The target is a DUF6883 domain-containing protein from Nostocales, possibly a single domain of it.

Target sequence: MKLPNPECAIVEIDKIAGYCLNPEHPEGKHKARVFKSALDLDLDDAEELQAILLQAVVNYDAIPGKRNPYGQKYIIDFPLNRSDKQAIIQSVWIVLNNEGFPRLVTCYVI

Starting nanobody, numbered sequentially along the chain: QVKLQESGGGLVQPGESLTLSCAVSVRGFGDFPVGWYRQAPGKQREMVASIYFVHLTTYLDSVKGRFTVSRDNTKNTVKLQMNSLKPEDTAIYYCNAINLFTDPDYDYWGQGTQVTVSS

Structure prediction before any mutation:
């Protein structure tokens, strides 16, 4: 199934640059390393990854995760080809209780 | 291991202010949503305020305009500024953090801090 209002999805650039692609983040640095090795994506590519995730939420089906006090989680796995490299991206999204659109929680190469 | 420690509770007069603080002992703290909950005697625990990311805040309707939640990721703390306190704000206040990166989610609770507003 598709997420609700996927065209209204929000991917905050600070989440991408501050965590997912941040080689200095204490928890996210391993994710950043894998993005670089698997897809040649690094911090300078944060806006590109943001655009990729905004397309993915529109184009791929989601699997519902657990509900929590803040909202309903969803998982979208999608393939990404970049130059001559390919990987699968797992993206985690939440639809907050007071909203009707998805927000990116995190993403990483699997 | 994630630990939460509340502080700042106490006894105050109506109209006064208190600042509650929640110290969160986890690296990457800024990625965890944090909520303040309260439980009054004989009532169910209710979410009073929450902060997700740096700026996404929510408030219980009865505290909007009086309470402000904020976070300081350099000090791993979340604060609840409570202004214009009323007797009905009397409760034990708890902080809660949820690690959304796992499936299922893990949530973490503090032990609570008492806030008493004299009637």

All structures and binding effects here are computed estimates that no experiment has tested.

What happens when the binder receives F53→L and D105→L? F53 in CDR2 grazes target E12 and K15, while D105 in CDR3 hydrogen-bonds to N68 and forms a salt bridge with K73. The pair is expected to hurt binding. The variant cannot be placed reliably, perhaps because leucine can make neither of aspartate's polar bonds.

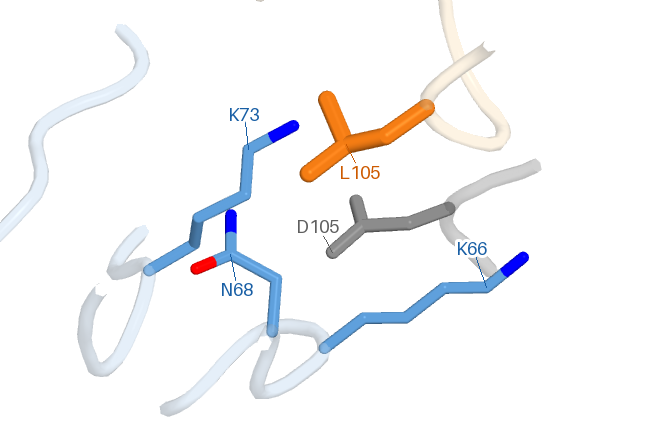
D105→L near target K66, N68 and K73, with the old side chain gray, the new one orange and target residues blue. Only one of the repeated predictions is pictured each time, with dashes for its possible hydrogen bonds; the text follows the consensus of the predictions, so the two can differ.

How do P33→Y and Y52→F fare? The binder's P33 in CDR1 rests against target Y70, and its Y52 in CDR2 against L96. Together they are expected to hurt. No dependable binding position emerges, and crowding from a tyrosine at 33 is one possible cause.

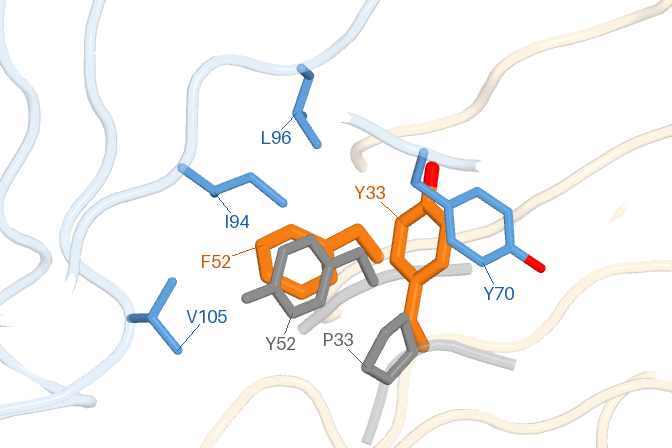
P33→Y and Y52→F with target Y70, I94, L96 and V105.

What about N96→D and D105→R in CDR3? The binder's N96 only brushes target Y70, while D105 bonds with N68 and K73. This variant is also expected to hurt. Its placement is uncertain, and arginine plausibly repels the lysine that aspartate attracts.

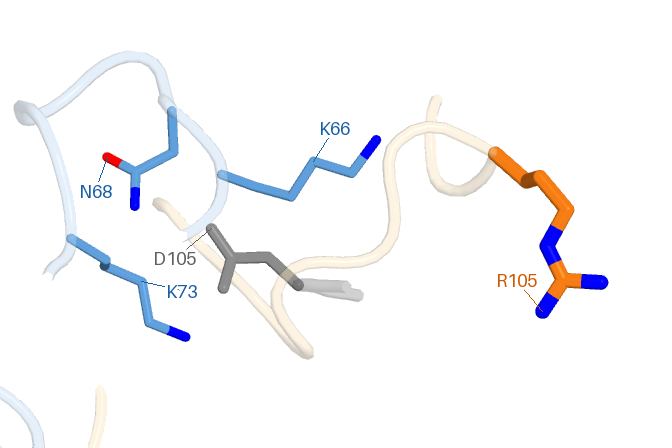
D105→R overlaid on the earlier complex, near target K66, N68 and K73.

What do I98→F and T102→S do in the same loop? I98 lies against target P69 and Y70, and the backbone of T102 hydrogen-bonds to K73. The pair is expected to help, and the variant becomes the working design. F98 reaches N68 as well as P69 and Y70, while S102 keeps the backbone bond. The ring's broader surface may explain the gain, though the substitutions are not tested apart.

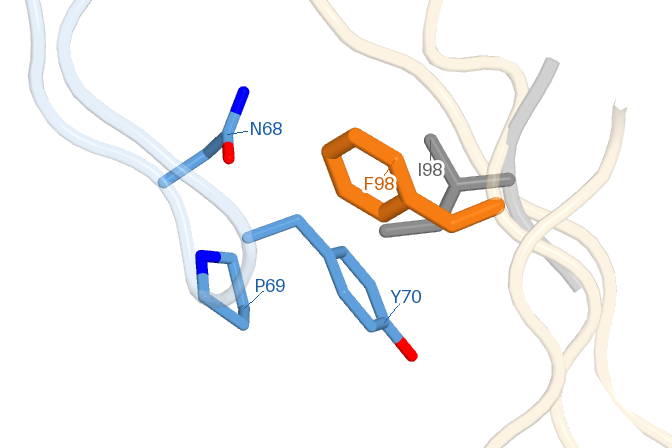
I98→F against target N68, P69 and Y70.

Where do P33→I and D105→N lead? P33 touches target Y70, and D105 nestles against N68 while bonding to it and to K73. They are expected to hurt badly. The model finds no convincing arrangement. Asparagine keeps aspartate's shape but lacks its charge, and branched isoleucine may crowd Y70, so either could be responsible.

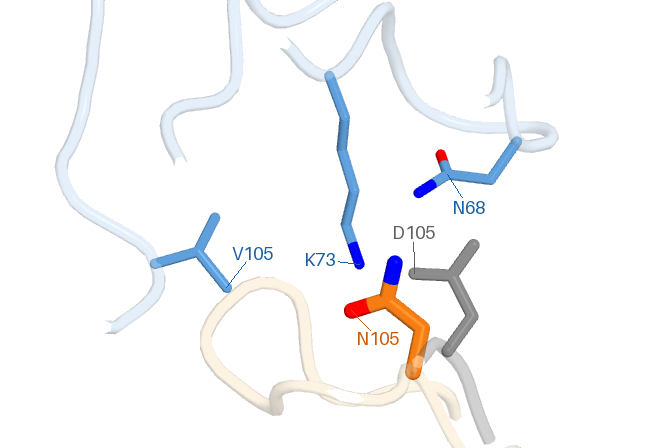
D105→N overlaid on the earlier complex, near target N68, K73 and V105.

What does Y52→I do alone? The binder's tyrosine leans on target L96. Replacing it is expected to help greatly, and I52 joins the working design. Isoleucine touches both Y70 and L96, and binder D31 gains a salt bridge with K15, although F98 loses touch with P69. A compact, branched hydrophobic side chain seems to fit this spot better than a long aromatic one.

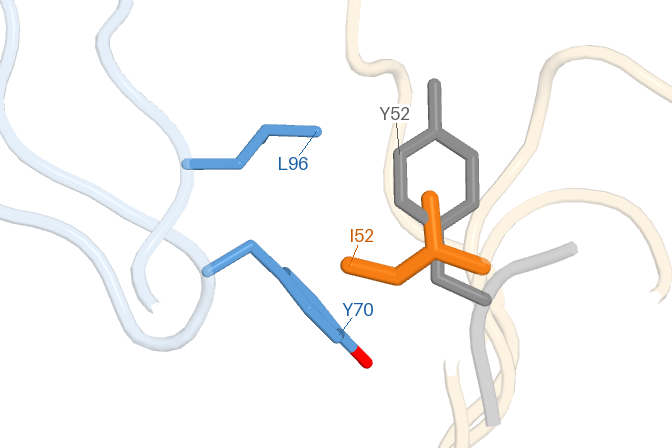
Y52→I beside target Y70 and L96.

How does CDR3 respond to F101→V and D103→G? F101 sits against target K15, L104 and V105, while D103 pairs with K73 and touches V92. The change is expected to hurt. The binder shifts, leaving V101 against T106 and G103 scarcely reaching K73. New CDR1 contacts with E27, K15 and Y19 apparently cannot offset the lost ring, salt bridge and contacts elsewhere.

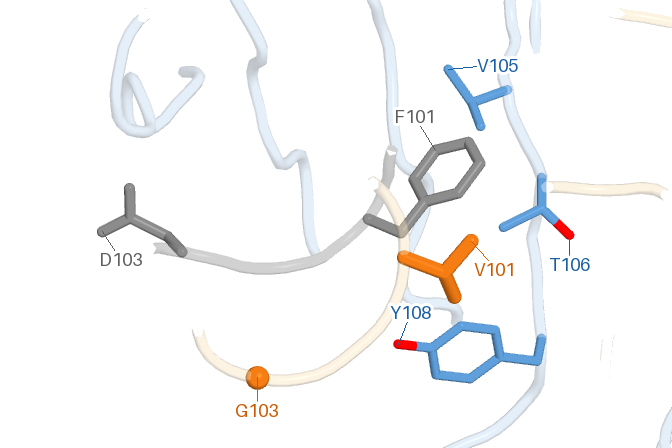
F101→V and D103→G with target V105, T106 and Y108.

What follows from G35→M and L100→M? The backbone of G35 in CDR1 hydrogen-bonds to target Y70, and L100 in CDR3 skims I94, L96 and V105. The prediction is that they hurt severely. The variant has no trustworthy placement, possibly because a side chain at 35 takes up room that Y70 needs.

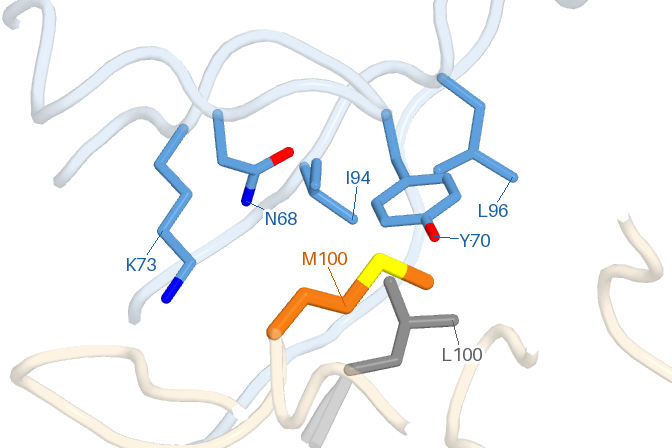
L100→M among target N68, Y70, K73, I94 and L96.

And P104→W by itself? This CDR3 proline makes only glancing contact with target K73. Tryptophan is expected to hurt. It finds no lasting partner, D103 trades K73 and V92 for a salt bridge with K31, and D105 loses its hydrogen bond to N68. Proline probably shapes the loop so that both neighboring aspartates meet their partners.

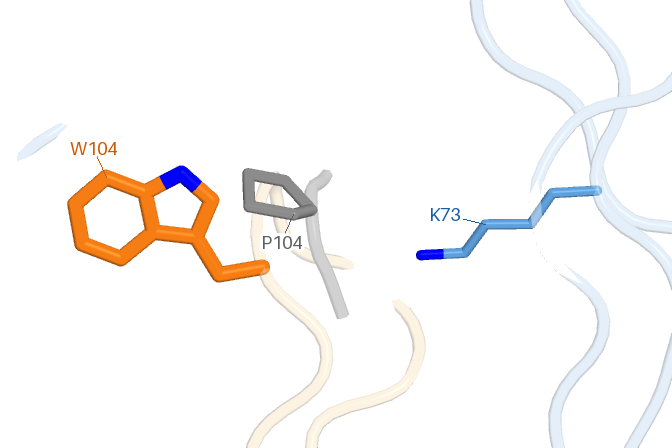
P104→W near target K73.

What comes of G35→L with L56→P? G35 makes its backbone bond to target Y70, and L56 in CDR2 lies against E99. This pair is expected to hurt a great deal. L35 touches Y70 in place of the bond, and P56 makes no consistent contact. Binder M47 and S50 lose Y70 and I52 loses L96, suggesting that bulk at 35, proline in CDR2, or both disturb the hydrophobic fit.

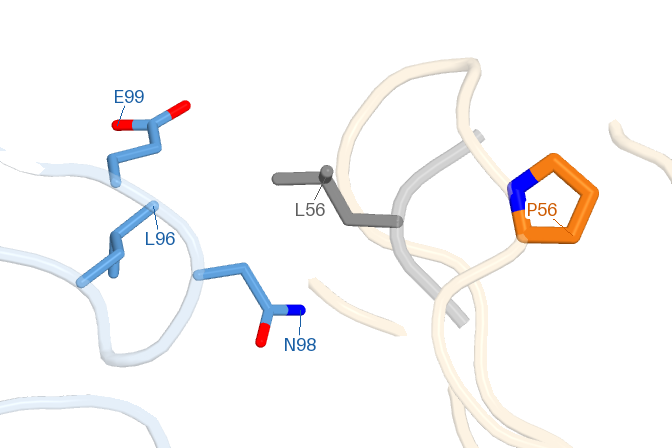
L56→P near target L96, N98 and E99.

How do R27→N and F98→I compare with the working design? R27 in CDR1 hydrogen-bonds to target H25, and F98 covers N68 and Y70. They are expected to hurt. N27 has no stable contact, and I98 touches P69 and Y70 but misses N68. Both replacements are smaller, so lost reach may be the cost.

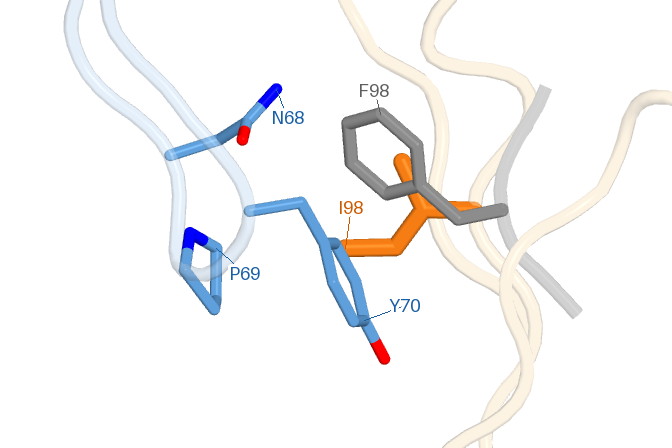
F98→I against target N68, P69 and Y70.

What if the substitutions are T57→D and F98→Y? T57 in CDR2 lightly touches target N98, and binder F98 rests on N68 and Y70. Binding is expected to be hurt here too. D57 does not engage the target, while Y98 touches N68, P69 and Y70. D105 gains a salt bridge with K66 but fits less snugly against N68. These contacts offer no clear explanation.

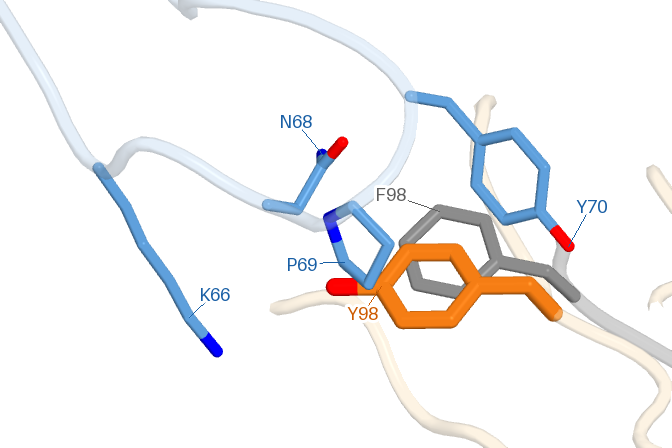
F98→Y with target K66, N68, P69 and Y70.

What is the effect of V34→L and H55→G? V34 in CDR1 just brushes target Y70, and H55 in CDR2 has no regular partner. The combination is expected to hurt. Neither position's contacts change, but G35 loses its bond to Y70 and L56 loses E99. Each substitution may be unsettling its next-door neighbor.

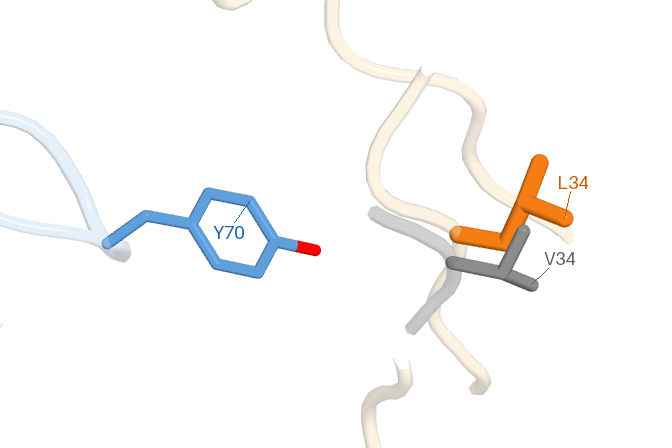
V34→L near target Y70.

How does CDR1 take D31→Q and P33→M? D31 forms a salt bridge with target K15 but also lies near the like-charged E12, and P33 touches Y70. This variant is expected to hurt considerably. M33 still meets Y70, whereas Q31 holds on to nothing. The attraction to K15 may outweigh the repulsion from E12, though methionine's bulk could also contribute.

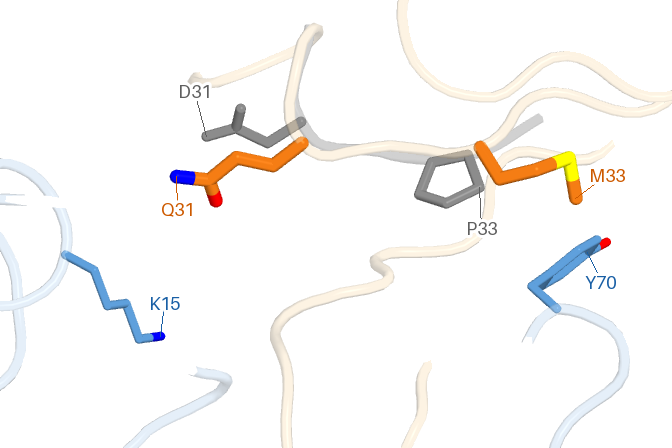
D31→Q and P33→M with target K15 and Y70.

What about S50→G and T58→Y in CDR2? S50 sits against target Y70, and T58 grazes N98. The two are expected to hurt. Neither new residue keeps a consistent contact, so glycine may leave a gap beside Y70 while tyrosine adds nothing in return.

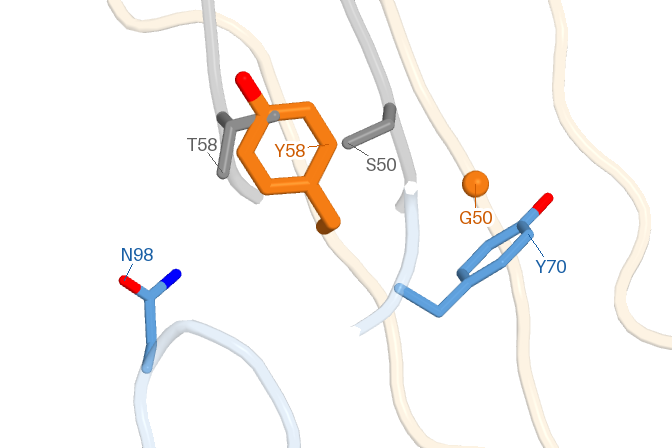
S50→G and T58→Y with target Y70 and N98.

What do F98→V and S102→G bring? F98 spans target N68 and Y70, and S102 bonds to K73 through its backbone. The expectation is that they hurt. V98 reaches only Y70. G102 keeps the backbone bond and L100 adds one to K73, but D103 loses K73 and V92. A smaller contact surface and a looser loop are both plausible causes.

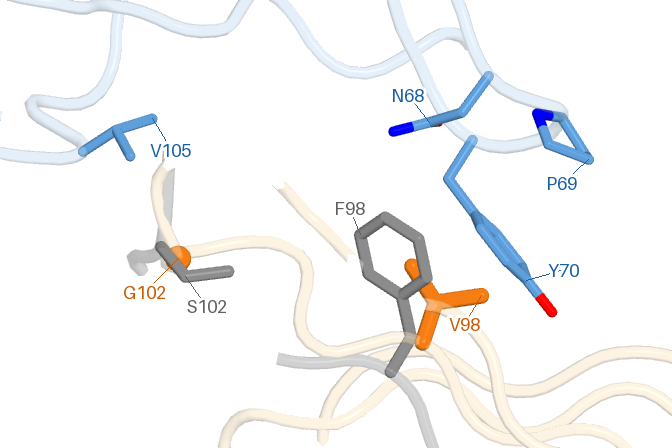
F98→V and S102→G with target N68, P69, Y70 and V105.

What does S50→D do on its own? The binder's serine lies against the target's Y70. Aspartate is expected to hurt sharply. It still touches Y70, but G35 loses its bond there, M47 loses Y70 and I52 loses L96, despite new contacts from F53 and F98. A larger, charged group probably sits poorly in this tight, largely nonpolar spot.

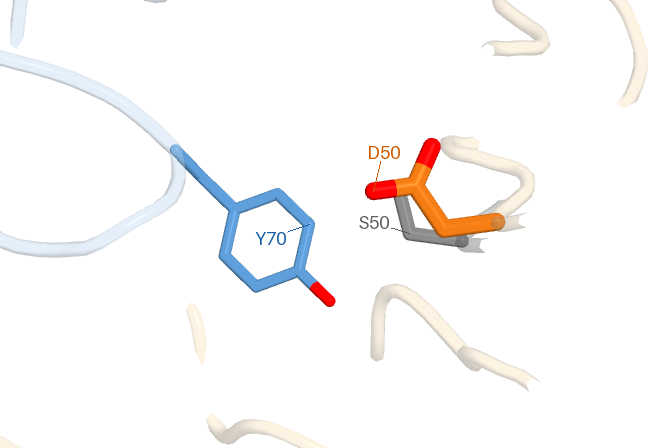
S50→D beside target Y70.

How do P33→A and V54→T turn out? P33 rests on target Y70, while V54 in CDR2 makes no sustained contact. They are expected to help, and both enter the working design. A33 keeps Y70 and T54 remains unengaged, while F53 gains L96, F98 regains P69 and L100 reaches Y70. A small residue at 33 may let the loops settle closer, consistent with the poorer variants carrying tyrosine, isoleucine or methionine there, although T54 may share the credit.

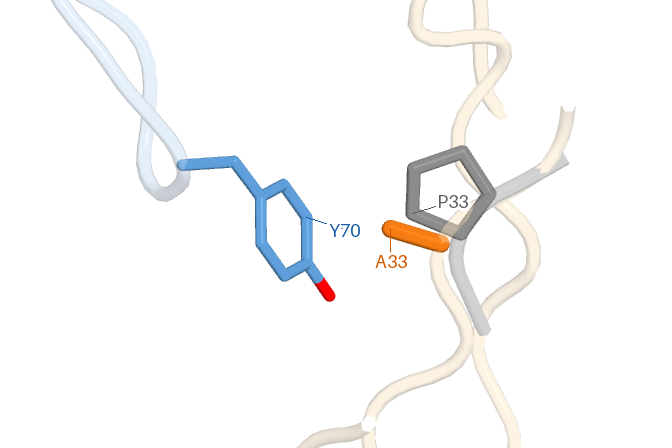
P33→A beside target Y70.

This variant is the best overall, carrying P33→A, Y52→I, V54→T, I98→F and T102→S. Its interface is modeled with confidence, and it is predicted to bind far better than the starting nanobody.

Final sequence: QVKLQESGGGLVQPGESLTLSCAVSVRGFGDFAVGWYRQAPGKQREMVASIIFTHLTTYLDSVKGRFTVSRDNTKNTVKLQMNSLKPEDTAIYYCNAFNLFSDPDYDYWGQGTQVTVSS

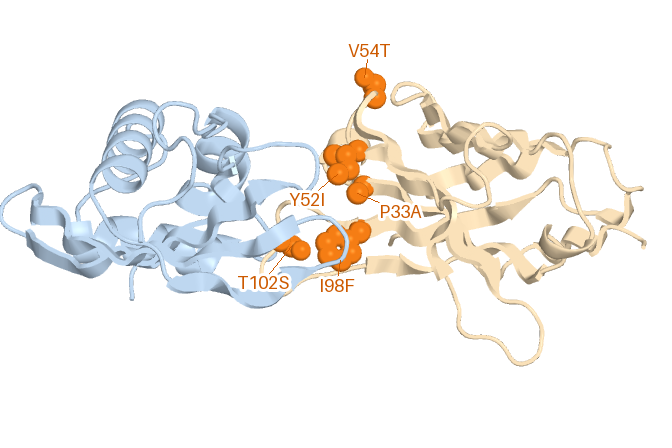
The final complex, with the target pale blue, the binder pale orange and side chains that differ from the start as orange spheres.

The predictions favor a close, mostly nonpolar fit around target Y70 and L96. On the binder, that means small residues at 33, 35 and 50 (alanine, glycine and serine), compact isoleucine at 52 and phenylalanine at 98 across N68, P69 and Y70, supported by M47, F53 and L100. Around this core they favor aspartates facing the target's lysines: D31 toward K15, and D103 and D105 toward K73, with P104 between them. F101 beside K15, L56 beside E99 and the backbone bond from 102 to K73 complete the interface.

They disfavor bulk at 33 or 35, aspartate at 50, tryptophan at 104, smaller side chains at 98 and the loss of those acidic groups. The evidence is most direct at 50, 52 and 104, where substitutions are tested alone, and the other preferences are inferred from paired changes.